Scientist: The target is a DNA polymerase beta domain protein region: MQAIKEQNLKEQVFEFLKTHKDELYEKFGVLHGGFFGSVAKGKEKENSDIDIYVEIEYSRIDLNAYLELIEYLEKAFKRKVDIITSNQLKHMRNHYKQNIIKNEIIHVF

The starting binder is: MPSPRAARLAASLRTPGNRRTLRKLRRFVKDRLEIQRSGDGSSKFSPEEREEAREDLKVLFRMLFQ

Predicted structure:
Amino acid sequence: MQAIKEQNLKEQVFEFLKTHKDELYEKFGVLHGGFFGSVAKGKEKENSDIDIYVEIEYSRIDLNAYLELIEYLEKAFKRKVDIITSNQLKHMRNHYKQNIIKNEIIHVF
Amino acid sequence: MPSPRAARLAASLRTPGNRRTLRKLRRFVKDRLEIQRSGDGSSKFSPEEREEAREDLKVLFRMLFQ
């Protein structure tokens, strides 16, 4: 029996990040990449944003490259993307929300 | 010294996951990069405006990455 032709969104995001990790590093300085939120939990709705986590080697990026990263991911997933950086997560003042996000992240690389 | 608009935007970045903040960031950064890229030979922007744009970009960069 032929396997299901279409991956769910969680699997699509995981596979994209894994298979493109070298390009993400070379173009945008992404050292570690993951995702969280409704897609990571398999509870996304038809128009849910994709919540992406990145740790960036900041000596290799400027703000223009950061904006291009967002556009690159939105084009790849054909959905709006929200990004949180490791620095934003580290300095998040709401520690309850910070811990929820830390526990939700699926670290792909 | 960064502009008040850049300071408010940096404060908003402390609460990630806000689509409105991301749209404002995108627009604001593009505007500031245009000022910075015009260079000293352009009469379009004053030295004070270019310095403010540089400081604005610095505070946003630190919030996101440092």

How does it sit?

Colleague: Mainly on its second and third helices. Binder Leu22, Val29, Leu57, Phe61, Leu64 and Phe65 cover a largely hydrophobic target surface, while binder Arg19, Arg26 and Lys30 form salt bridges. All structures and outcomes here are computed, not measured.

Scientist: Mutating the binder's arginine 19 to isoleucine and phenylalanine 65 to tyrosine would impair recognition. True?

Colleague: True, severely, in the prediction. No reliable placement emerges. Isoleucine cannot keep the salt bridges to target Asp49, Glu74 and Asp82, and tyrosine brings a hydroxyl toward target Ile56 and Ile61. Either could be responsible.

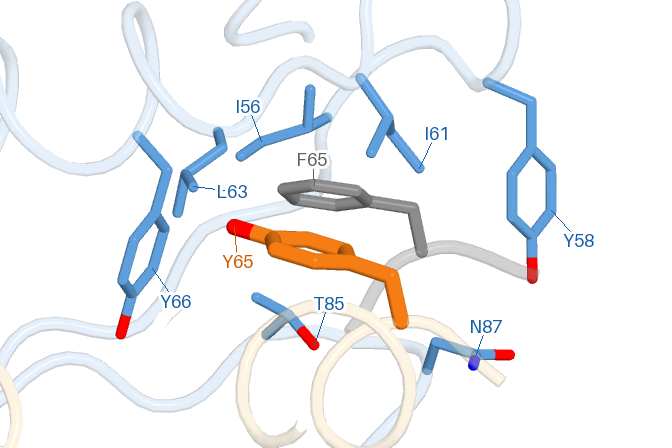
Phenylalanine 65 to tyrosine near target Ile56, Tyr58, Ile61 and Tyr66, with old side chain gray, new orange and target residues blue. Dashes in these pictures mark polar contacts in a single prediction; the text follows the consensus of the predictions, so the two can differ.

Scientist: In the model, does leucine 57 to methionine tighten or loosen the complex?

Colleague: Neither. Both side chains rest on target Leu63 from the third helix, so a flexible group of similar size apparently serves equally well.

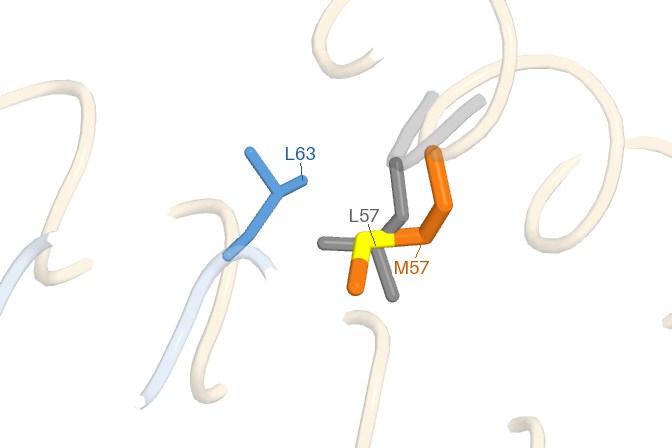
Leucine 57 to methionine beside target Leu63.

Scientist: Is threonine 15 to glutamate with methionine 63 to leucine an upgrade or a downgrade?

Colleague: A predicted upgrade, and the new running best. Threonine had no stable contact, whereas glutamate hydrogen-bonds to the backbone of target Arg93 and Asn94. Binder position 63 keeps its backbone bond to target Asn87. Glutamate's reach may help, but neither mutation appears alone.

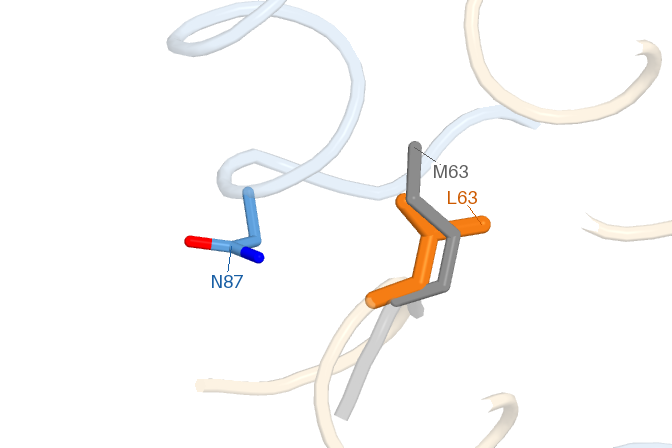
Methionine 63 to leucine beside target Asn87.

Scientist: What do valine 29 to tryptophan and leucine 57 to tryptophan do to affinity?

Colleague: They reduce predicted affinity sharply. Both still touch target Leu63, and binder Trp29 adds target Asn64, but binder Phe61 loses target Leu63. Two bulky rings probably crowd that patch.

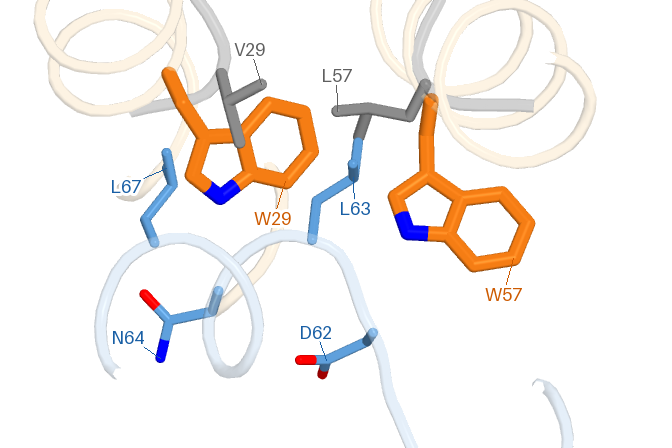
Valine 29 and leucine 57 to tryptophan near target Leu63, Asn64 and Leu67.

Scientist: Thinking about proline 16 to glycine. Worth it?

Colleague: Probably, yes. A gain is predicted, and it becomes the running best. This loop position gives up packing on target Ile84 and Met92, but binder Arg14 gains a backbone bond to target Arg93, and binder Gly17 one to target Lys97. Removing proline's rigid ring may let the loop settle.

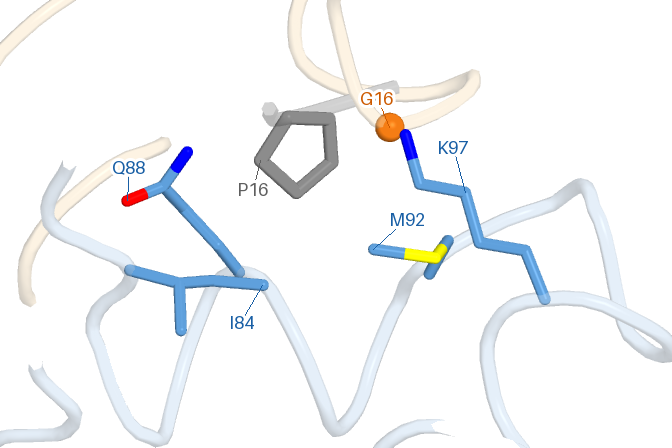
Proline 16 to glycine near target Ile84, Met92 and Lys97.

Scientist: Is the binder improved by leucine 13 to alanine with leucine 64 to histidine?

Colleague: It appears not; predicted binding is far worse. Binder position 13 loses only a faint touch on target Gln88. Histidine keeps leucine's contacts with target Tyr66, Thr85 and Gln88, but its polar ring may suit them poorly, and neighbouring binder Phe65 loses target Ile56.

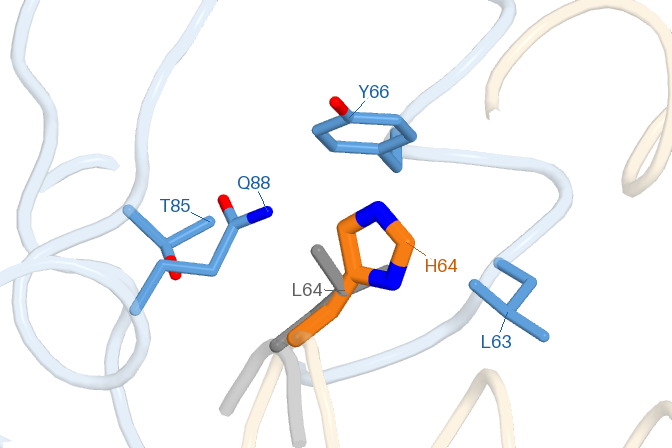
Leucine 64 to histidine near target Tyr66, Thr85 and Gln88.

Scientist: Glycine 16 to serine would impair recognition. True?

Colleague: Not true; predicted recognition holds steady. Serine lies against target Lys97, replacing glycine's backbone bond to it. The loop seems to accept another small residue.

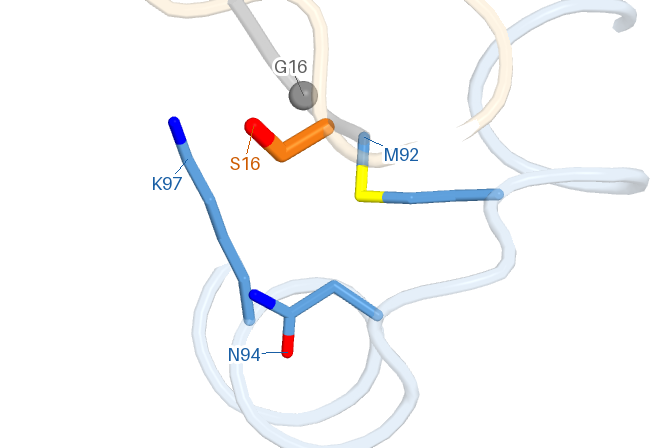
Glycine 16 to serine near target Met92, Asn94 and Lys97.

Scientist: Does phenylalanine 65 to tryptophan tighten or loosen the modelled complex?

Colleague: It loosens it greatly. At the end of the third helix, phenylalanine fits among target Ile56, Tyr58, Ile61, Tyr66 and Thr85. Tryptophan loses Tyr58 and Thr85, suggesting that the larger ring cannot seat properly.

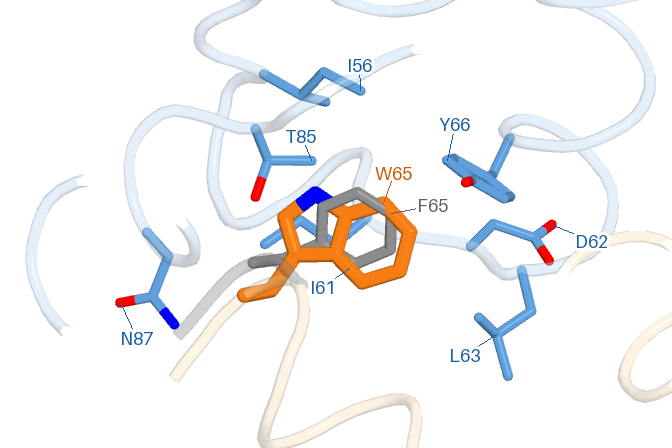
Phenylalanine 65 to tryptophan near target Ile56, Ile61, Tyr66 and Thr85.

Scientist: Glutamate 15 to leucine with arginine 23 to aspartate: upgrade or downgrade?

Colleague: A sideways move in the prediction. Binder Glu15 by now only grazes the target around Arg93, as does leucine. Binder Arg23 has no lasting contact, and aspartate merely brushes target Lys80, so little seems at stake.

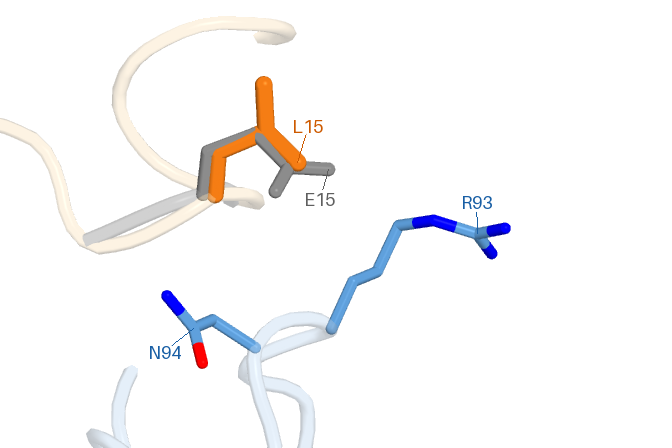
Glutamate 15 to leucine near target Arg93 and Asn94.

Scientist: What happens to affinity with arginine 26 to isoleucine and glutamine 66 to histidine?

Colleague: It is predicted to fall steeply. Binder Arg26 lies across target Leu67 and Ile70 and pairs with target Glu74. Isoleucine keeps Leu67 and adds target Tyr66, but loses the other two. The terminal histidine trades target Tyr58 for backbone bonds to target Asn87 and His91. The lost salt bridge is a plausible cause, though not isolated.

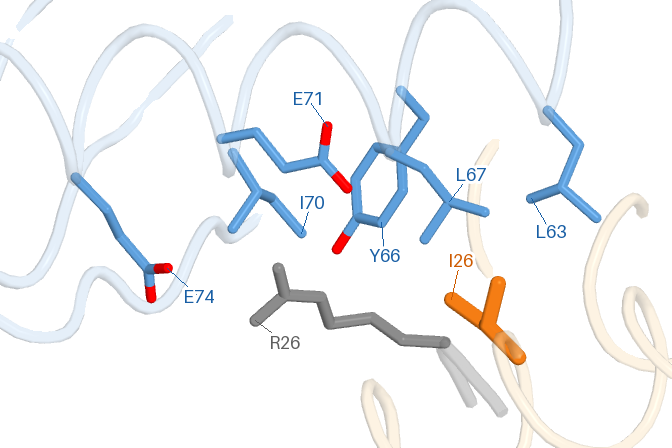
Arginine 26 to isoleucine near target Leu67, Ile70 and Glu74.

Scientist: Leucine 22 to glycine with leucine 60 to isoleucine. Worth it?

Colleague: Not for binding; no change is expected. Glycine gives up packing on target Ile70, Asp82 and Ile83, while isoleucine sits more firmly on target Leu63. These may offset each other, or binder Leu22 may contribute little.

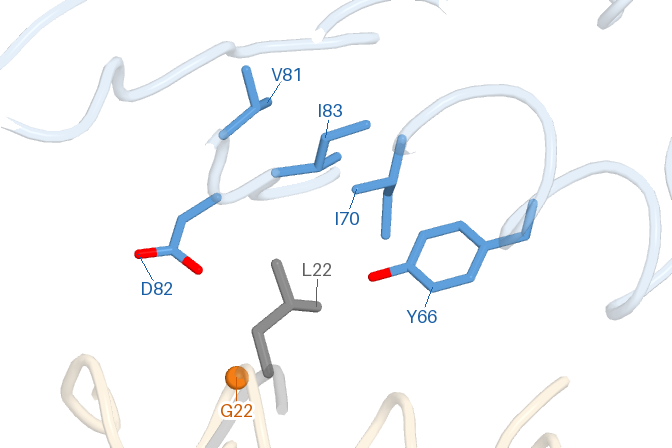
Leucine 22 to glycine near target Ile70, Asp82 and Ile83.

Scientist: Is the binder improved by leucine 22 to phenylalanine with valine 29 to isoleucine?

Colleague: It appears so in the prediction, and this becomes the running best. Phenylalanine keeps target Asp82 and exchanges target Ile70 and Ile83 for Ile84. Isoleucine keeps target Leu63 and Leu67 and adds Tyr66. Modest growth may fill space along the second helix, though the credit cannot be divided.

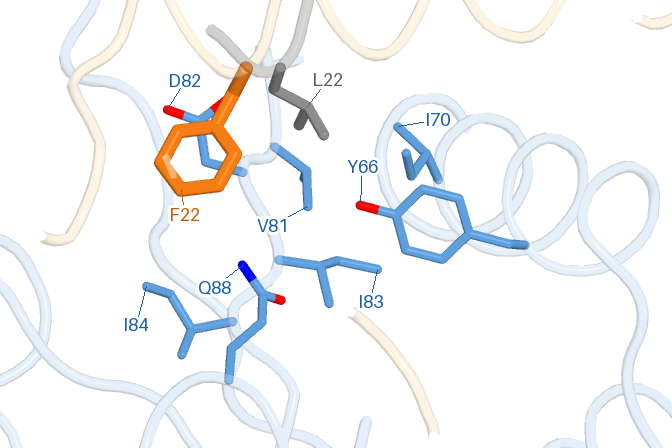
Leucine 22 to phenylalanine near target Ile70, Asp82, Ile83 and Ile84.

Scientist: Arginine 37 to leucine would impair recognition. True?

Colleague: Not true; modelled recognition stays level. Arginine's hydrogen bond to target Asn64 disappears and leucine makes no replacement contact, so that bond seems dispensable.

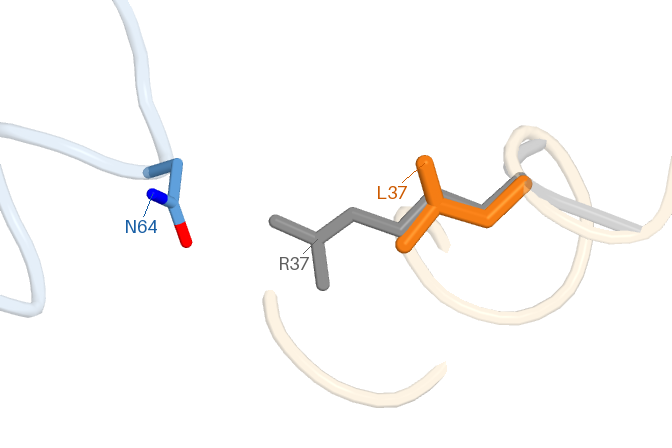
Arginine 37 to leucine beside target Asn64.

Scientist: In the model, do arginine 23 to leucine and arginine 26 to alanine tighten or loosen the complex?

Colleague: They loosen it drastically, leaving no dependable placement. In the running best, binder Arg23 pairs with target Asp49 and Asp82, and binder Arg26 with target Glu74. Neither replacement can form a salt bridge, and alanine is probably too short to cover target Leu67 and Ile70.

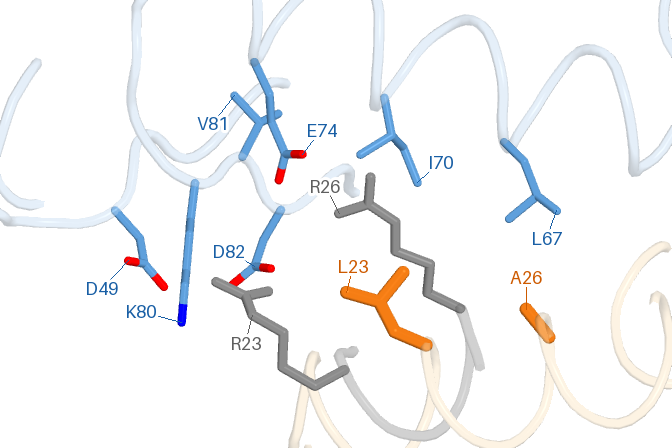
Arginine 23 to leucine and arginine 26 to alanine, laid onto the earlier design's pose near target Asp49, Glu74 and Asp82.

Scientist: Is glutamate 15 to aspartate with glycine 16 to lysine an upgrade or a downgrade?

Colleague: A predicted downgrade. Two glancing contacts give way to a backbone bond from aspartate to target Asn94, and lysine bonding and packing with target Lys97. Those gains don't explain the loss, though adjacent positive charges might.

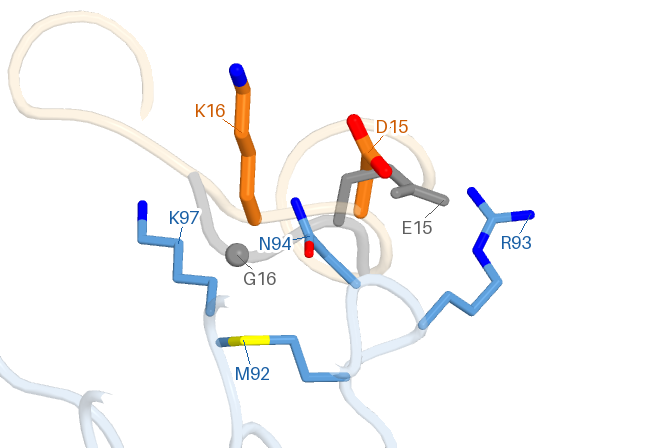
Glutamate 15 to aspartate and glycine 16 to lysine near target Asn94 and Lys97.

Scientist: What do arginine 23 to glycine and glutamine 66 to methionine do to affinity?

Colleague: They leave predicted affinity about the same. Methionine rests on target Tyr58 as glutamine did, while glycine abandons the salt bridges to target Asp49 and Asp82. That suggests binder Arg26 was the costlier loss when both arginines went.

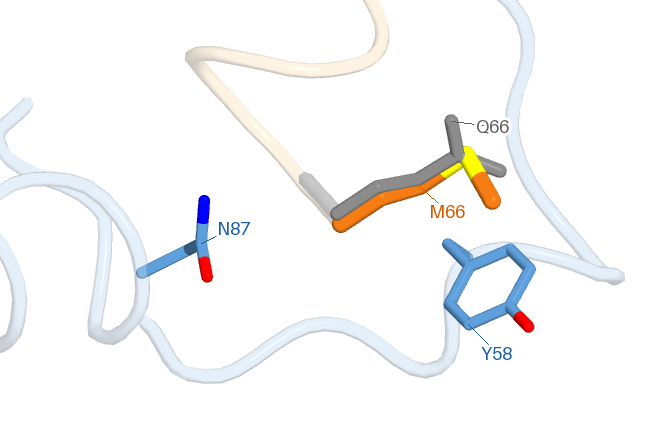
Glutamine 66 to methionine near target Tyr58 and Asn87.

Scientist: Thinking about leucine 57 to isoleucine with leucine 64 to alanine. Worth it?

Colleague: Probably not; binding is predicted to fall. Isoleucine still meets target Leu63. Alanine keeps the backbone bond to target Thr85 but loses packing on target Tyr66 and Gln88, making it the likelier cause.

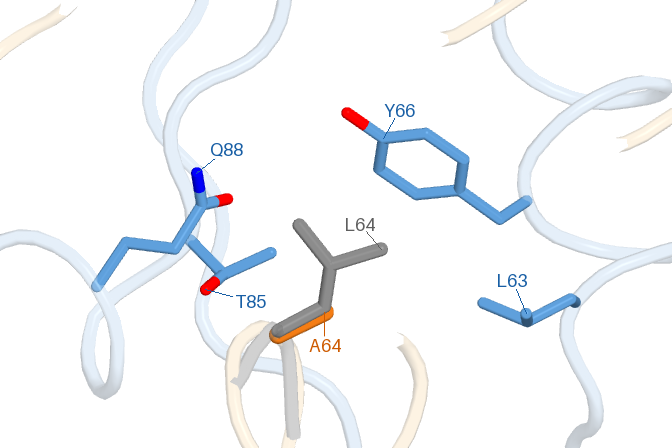
Leucine 64 to alanine near target Tyr66, Thr85 and Gln88.

Scientist: Which design is best overall?

Colleague: The one carrying Glu15, Gly16, Phe22, Ile29 and Leu63, predicted to bind far better than the start: MPSPRAARLAASLREGGNRRTFRKLRRFIKDRLEIQRSGDGSSKFSPEEREEAREDLKVLFRLLFQ

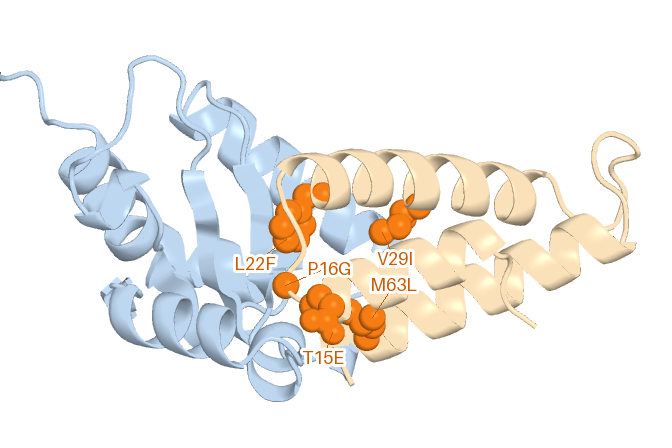
The final complex, target pale blue and binder pale orange, with side chains that differ from the start as orange spheres.

Scientist: So what does this target want from a binder?

Colleague: The predictions favor closely fitted hydrophobic side chains: binder Phe65 in the pocket by target Ile56 and Tyr58, Phe61 beside it, and Leu64 against target Tyr66. They favor arginine at binder position 26, spanning target Leu67 and Ile70 to reach Glu74, a small residue at loop position 16, and phenylalanine 22 together with isoleucine 29. Binder positions 23 and 37 appear forgiving.

Avoid tryptophan at binder position 65, or at 29 and 57 together. Be wary of replacing binder Arg19 or Arg26, or making position 64 small or polar, though those warnings rest on paired mutations.